The target is the sulfur carrier protein ThiS from Bacilli: MKLIINGAEREVDGVQTIADVVAHFGLAGKPLVVEADGAVLTAEQWETADVHANMQIELVHFVGGG

We start from this antibody Fv, numbered sequentially along each chain: VH: EVQLVESGGGLVQPGGSLRLSCAASGFNFKYRSLNWVRQAPGKGLEWVGQIRNSLTSYTTHYAESVKGRFTISRDDSKNSLYLQMNSLKTEDTAVYYCARWNELFSVLDYWGQGTTVTVSS VL: DIVMTQTPLSLSVTPGQPASISCKSSQSLVDSDGNTLLNWVLQKPGQSPQRLIYEASDRFSGVPDRFSGSGSGTDFTLKISRVEAEDVGVYYCMQSLGPPTFGQGTKLEIK

Here is the predicted structure of the unmutated complex.
Amino acid sequence: MKLIINGAEREVDGVQTIADVVAHFGLAGKPLVVEADGAVLTAEQWETADVHANMQIELVHFVGGG
Amino acid sequence: EVQLVESGGGLVQPGGSLRLSCAASGFNFKYRSLNWVRQAPGKGLEWVGQIRNSLTSYTTHYAESVKGRFTISRDDSKNSLYLQMNSLKTEDTAVYYCARWNELFSVLDYWGQGTTVTVSS
Amino acid sequence: DIVMTQTPLSLSVTPGQPASISCKSSQSLVDSDGNTLLNWVLQKPGQSPQRLIYEASDRFSGVPDRFSGSGSGTDFTLKISRVEAEDVGVYYCMQSLGPPTFGQGTKLEIK
């Protein structure tokens, strides 16, 4: 599936939800804000929010923990 | 659509002060780190500094050339980034851009159109 | 600060011919996770900078595939396989391993 991740086109296979995308980038359990098509999603919404081809996703990973 | 619009540039004498603004739209401003980058006439790009987001306690970082003279701040309720410039020198003459940090790839992904600061006697 | 050195500083190319721009860093740009924190931006005449390449070799959306980046460690190259008139401008490399620093820029012109 082709997704637009932080402004870059990425072919990402085996993903159905936003949670799957987060896991694909190795960001599960890390300090992260996810935006999908301009809307901020809560962590609960990641599990049920379906991805679509050419969906625009922003993964805002920040190093906040010490 | 992501937009960044700088303002507040102008002519100022050496030793003077000036405050630049950057109005942001099209993204969730409070979760993004923002940067100032400048370009002296006919010269290359120079990073000036960064302010991080609400989730990283708004920490600021500055290029050595501006430390102690420039202060970056933001107002998330107004989607605005600021650059307070004090003790200005002729070498601070430049177009000043605001730019959004791409947290995933560690790049500057969207840039404003710039505002011109001229420091001259 | 990490010093970024670009060569050449100016390049004049016949349309349809290739172009190559070198960028060298004063230290390795590979982070602890193995990512190379080198990117390229283009500033077209009269415009603000725009993103091209991240992580040394990967294009942002909308960047034509005639642009390719390569290199690792301290030595990087941006190539344009067939220069077009719209490619005119100044190309900068930037590192983000430390506080961001840019190369001097390479002005690309059509001859």

All the structures and binding effects we discuss are computed predictions, not measurements.

## VH N28R

We begin in CDR-H1 with N28R, replacing an asparagine that hydrogen-bonds to target Glu35 and rests against Glu35 and Val40. With this substitution, the predicted association with ThiS seems to deteriorate, so the starting design remains our reference. The variant cannot be placed reliably. Arginine could in principle pair with the glutamate, but it may be too long here.

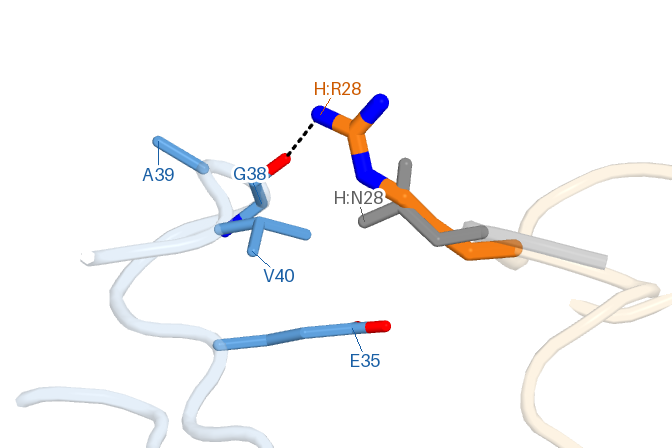
VH N28R beside target Glu35 and Val40, with the old side chain gray, the new one orange and target residues blue. In every panel, a dashed line is a polar contact in that particular model; only those that persist from model to model count as bonds in the text.

## VH L55M

In CDR-H2, L55M replaces a leucine lying against target Phe62. The binder's modelled hold tightens, and this variant becomes the reference. Methionine keeps the contact, and its flexibility may let the surrounding loops settle better: VH Asn53 now reaches target Phe62 and VH Leu104 reaches target Phe25, although VH Asn28 loses target Val40.

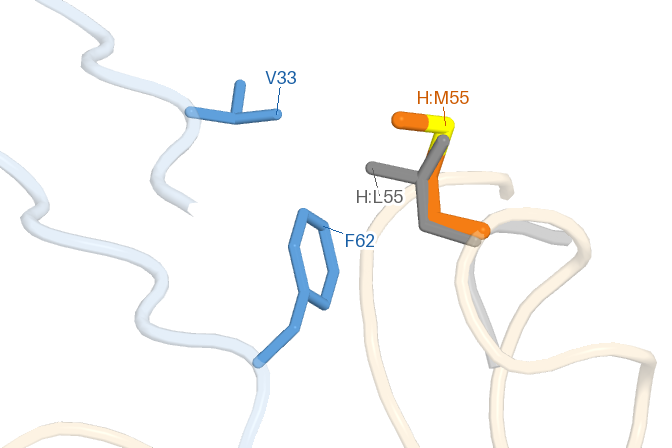
VH L55M with target Val33 and Phe62.

## VH T56L

Next door, T56L replaces a threonine that also touches target Phe62. By the model's reckoning, this variant is a weaker binder than the reference, so threonine stays. Leucine still meets the same ring, and the contacts leave the loss unexplained.

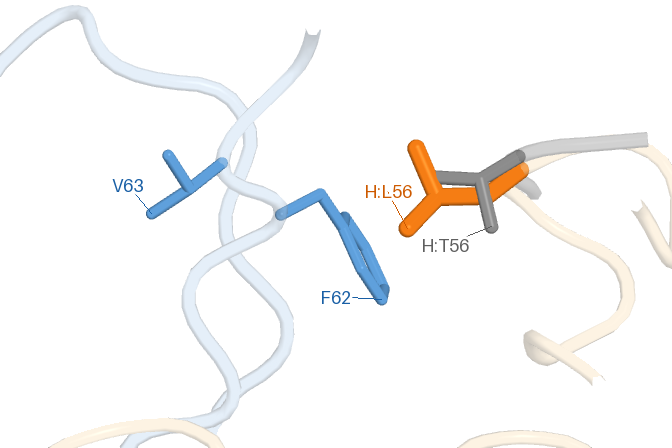
VH T56L with target Phe62 and Val63.

## VL F60Y

Over in CDR-L2, F60Y adds a hydroxyl to a ring resting on target Gly7. Predicted affinity falls sharply, and we keep phenylalanine. Tyrosine still touches the glycine, but a hydroxyl may be hard to accommodate so near the target's backbone.

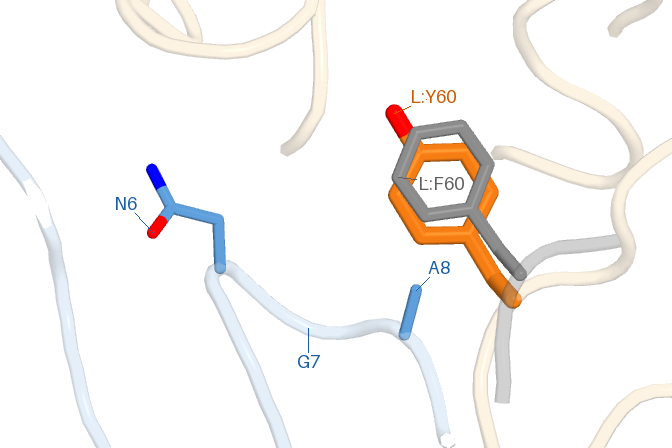
VL F60Y with target Asn6, Gly7 and Ala8.

## VL Y54R

Now take Y54R, at a framework tyrosine that covers target Ala8. Computed affinity for the target: much worse, so tyrosine stays. No dependable binding arrangement emerges. A flexible, charged side chain is probably a poor replacement for a ring against alanine's methyl group.

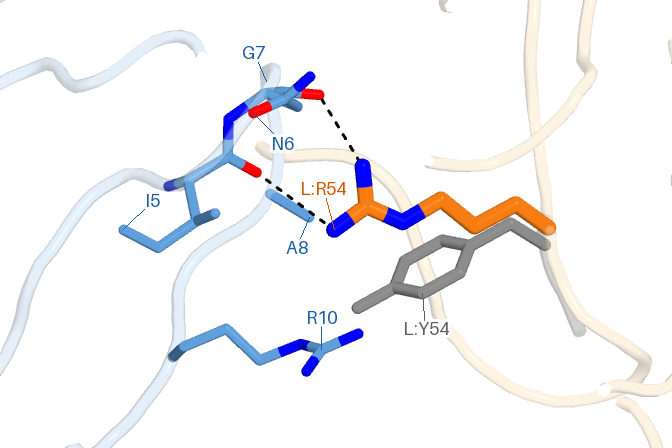
VL Y54R near target Ala8 and Arg10.

## VH N28H

N28H returns us to the asparagine that touches and hydrogen-bonds to target Glu35. Swapped into the reference, histidine boosts predicted binding, and we carry it forward with VH L55M. It lies against target Glu35 and Val40 and hydrogen-bonds to the backbone of Gly38. A compact polar ring seems to combine packing and bonding at a reach that suits this site better than arginine's.

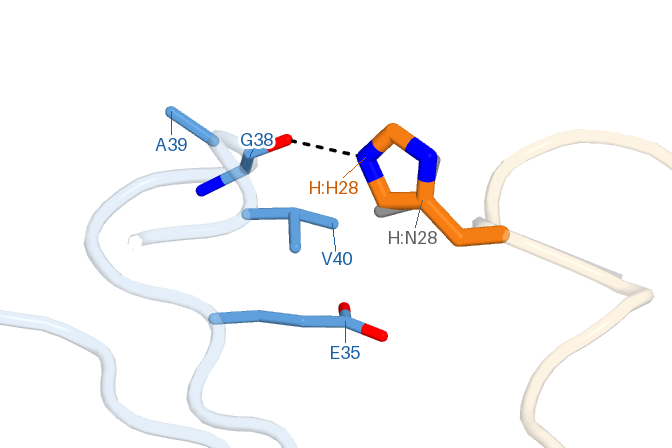
VH N28H with target Glu35, Gly38 and Val40.

## VH R32S, N102S and F105I

Here R32S, N102S and F105I arrive together. VH Arg32 forms a salt bridge with target Glu58 and touches Val60. VH Asn102 hydrogen-bonds to target Asn6, including its backbone, and VH Phe105 lies over target Asn6 and Ala8.

With these substitutions, the modelled association seems to deteriorate badly, and none is kept. The binder's placement becomes uncertain. Losing charge pairing, hydrogen bonds or aromatic surface could each matter, and this variant cannot separate them.

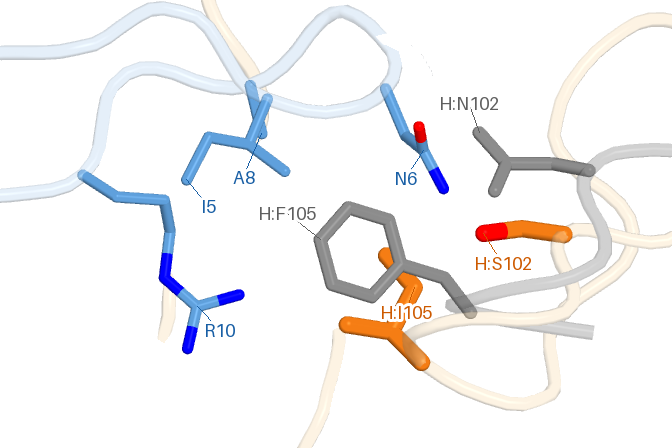
VH N102S and F105I near target Asn6 and Ala8.

## VH N53P and E103S, VL N35K

This variant combines VH N53P, VH E103S and VL N35K. Beforehand, VH Asn53 touches target Phe62, VH Glu103 touches target Val60, and VL Asn35 has no lasting partner on ThiS. The predicted hold tightens, and all three join the reference.

VH Ser103 hydrogen-bonds to the backbone of target His61, while the proline and lysine make no persistent contact. The new bond may help, as may shedding negative charge near an acidic surface, but we cannot credit any one substitution.

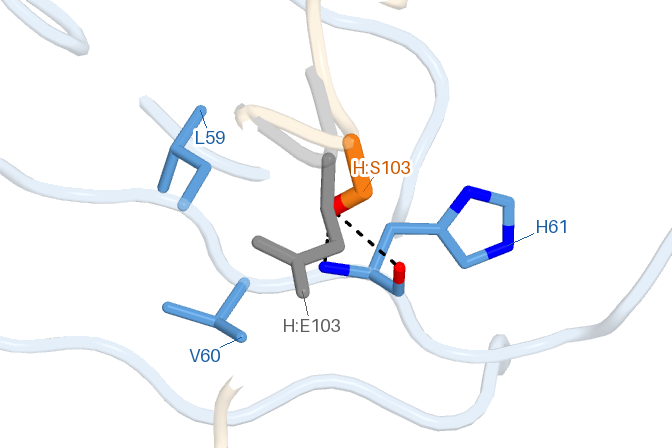
VH E103S with target Leu59, Val60 and His61.

## VH L104I

In CDR-H3, L104I reshapes a leucine nestled against target Asn6, Phe25 and Leu59. The model rates this variant a weaker binder than the reference, so leucine stays. Isoleucine retains Asn6 and Leu59 but misses Phe25, suggesting that branching nearer the backbone costs useful reach.

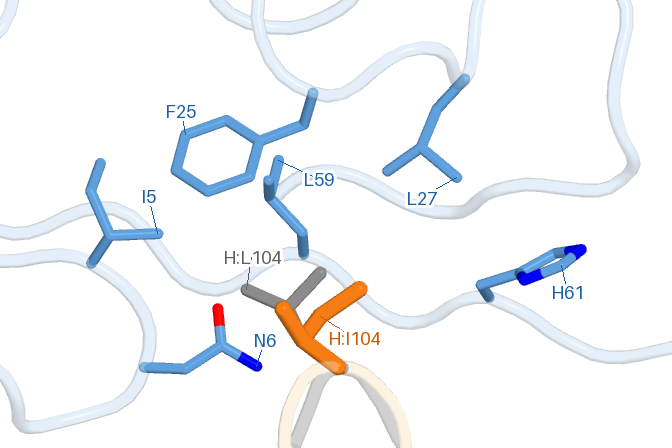
VH L104I with target Asn6, Phe25 and Leu59.

## VH F105T

Through F105T we replace the ring covering target Asn6 and Ala8. Expected affinity drops steeply, and the variant is set aside. Threonine only grazes Asn6. VL Tyr54 gains a hydrogen bond to target Arg10, apparently too little to repay the lost packing.

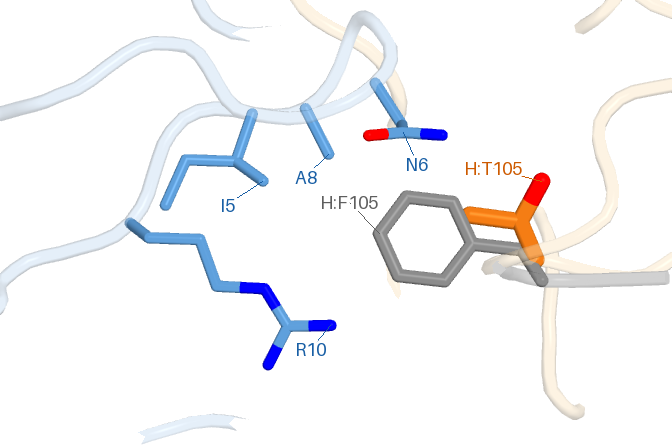
VH F105T with target Asn6, Ala8 and Arg10.

## VL P99Y

Next comes P99Y, at a CDR-L3 proline with no stable target contact. Predicted affinity: about the same, and the reference stands. Tyrosine finds no regular partner either, which probably explains why its bulk matters so little.

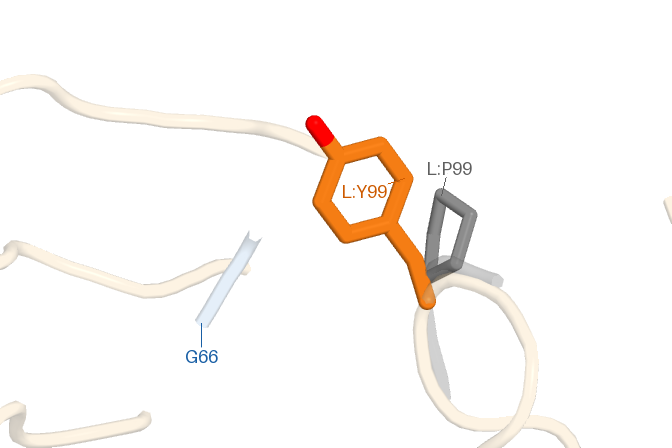
VL P99Y with target Gly66.

## VH R52G

R52G removes a CDR-H2 side chain that only brushes target Gly64. Swapped into the reference, it does not appreciably alter computed binding, and it is not adopted. Glycine makes no lasting contact, and VH Thr56 slips off target Phe62, so neither lost contact appears essential.

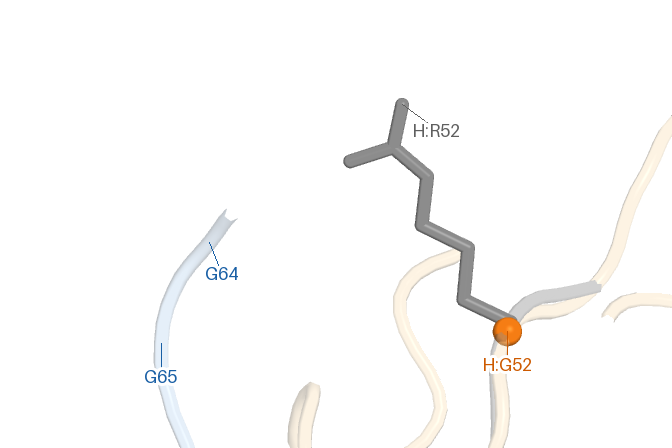
VH R52G with target Gly64 and Gly65.

## VH Y31F, T56E and S103N

Consider Y31F, T56E and S103N together. VH Tyr31 rests on target Val33 and Val40, VH Thr56 touches target Phe62, and VH Ser103 bonds to the backbone of target His61. With these substitutions, the predicted association seems to hold, and we keep the reference.

VH Phe31 trades target Val40 for Phe62. VH Glu56 adds packing and a backbone hydrogen bond at target Val63, and VH Asn103 adds packing and a side-chain bond at target His61. Those gains may be offset by the cost of stripping water from polar groups.

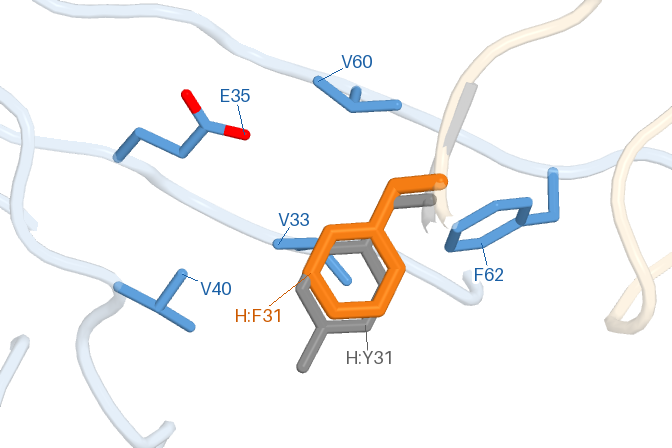
VH Y31F, from the combined variant, with target Val33, Val40 and Phe62.

## VH Y31F

What about Y31F alone, removing the hydroxyl from the ring on target Val33 and Val40? The modelled hold is essentially unchanged, and tyrosine stays. Phenylalanine keeps both valines and also reaches target Phe62. The hydroxyl seems dispensable on this nonpolar patch.

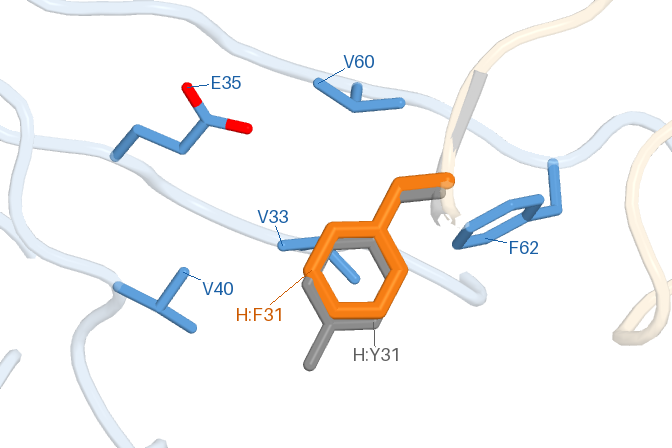
VH Y31F with target Val33, Val40 and Phe62.

## VL F60Y revisited

We now put F60Y into the updated reference, where the phenylalanine still sits on target Gly7. By the model's reckoning this is a weaker binder, and we again keep phenylalanine. Tyrosine now merely skims target Asn6 and Gly7, consistent with the hydroxyl disturbing a close fit.

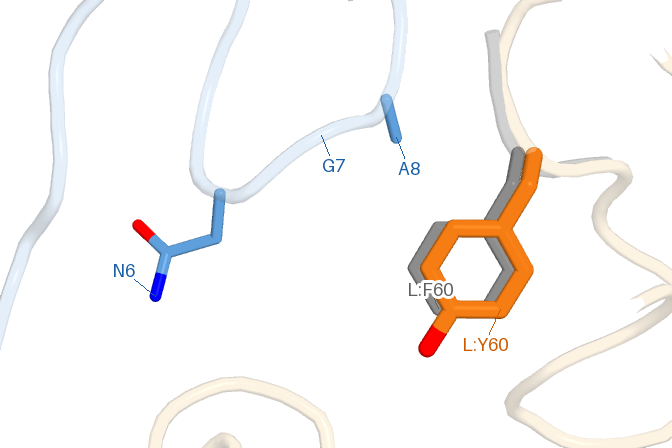
VL F60Y beside target Asn6 and Gly7.

## VH R32N and L104T, VL S61Y

Here the substitutions are VH R32N, VH L104T and VL S61Y. In the reference, VH Arg32 pairs with target Glu35 and Glu58 and touches Val60, while VH Leu104 meets target Asn6, Phe25 and Leu59. VL Ser61 hydrogen-bonds to target Gly7, backbone to backbone.

Predicted affinity falls a long way, and all three are discarded. No trustworthy bound arrangement remains. Lost salt bridges, reduced hydrophobic surface and crowding by tyrosine are all plausible causes.

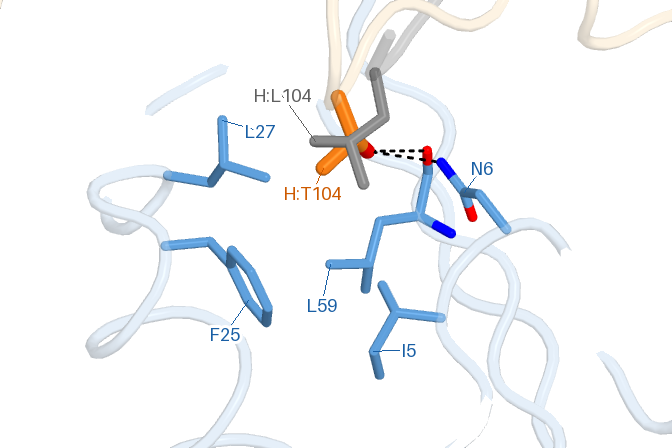
VH L104T with target Asn6, Phe25 and Leu59.

## VH F105A

F105A trims the side chain over target Asn6 and Ala8 to a methyl group. Computed affinity: far worse, so phenylalanine stays. Alanine has no sustained contact, although VL Tyr54 now touches and hydrogen-bonds to target Arg10. As with threonine, a small residue apparently cannot stand in for the ring.

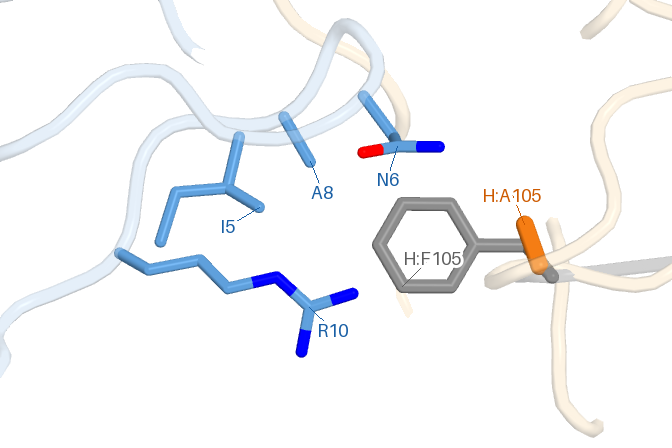
VH F105A with target Asn6, Ala8 and Arg10.

## What ThiS asks of a binder

Our best design carries VH N28H, N53P, L55M and E103S with VL N35K. Its interface is confidently modelled, and it is predicted to bind far better than the start.

Here is its sequence: VH: EVQLVESGGGLVQPGGSLRLSCAASGFHFKYRSLNWVRQAPGKGLEWVGQIRPSMTSYTTHYAESVKGRFTISRDDSKNSLYLQMNSLKTEDTAVYYCARWNSLFSVLDYWGQGTTVTVSS VL: DIVMTQTPLSLSVTPGQPASISCKSSQSLVDSDGKTLLNWVLQKPGQSPQRLIYEASDRFSGVPDRFSGSGSGTDFTLKISRVEAEDVGVYYCMQSLGPPTFGQGTKLEIK

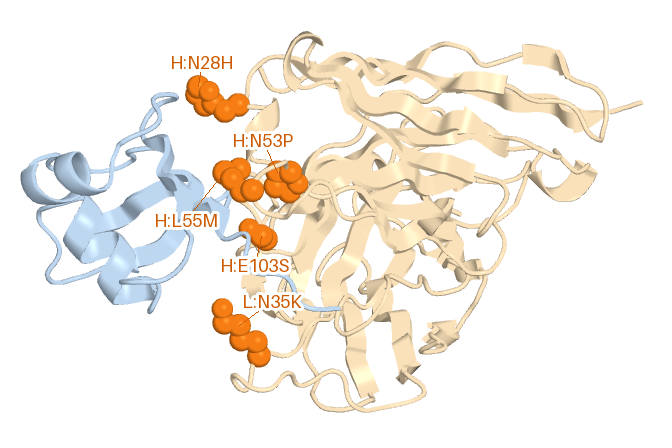
The final complex, with ThiS pale blue, the binder pale orange and side chains that differ from the start as orange spheres.

Around target Asn6 to Ala8, the predictions favor aromatic rings: VH Phe105, VL Tyr54 and VL Phe60. Beside them, VH Leu104 reaches target Phe25 and Leu59. VH Asn102 and VL Ser61 supply hydrogen bonds, and VH Arg32 and Arg100 answer the target's glutamates, though none of those four is tested alone.

Elsewhere, the predictions favor a compact polar ring at VH 28 and flexible methionine at VH 55 against target Phe62. Either tyrosine or phenylalanine serves at VH 31. A neutral hydrogen-bonding residue looks suitable at VH 103, on the evidence of combined substitutions only.

They argue against shrinking VH Phe105, isoleucine at VH 104, leucine at VH 56, a hydroxyl on VL Phe60, and arginine at VH 28 or VL 54.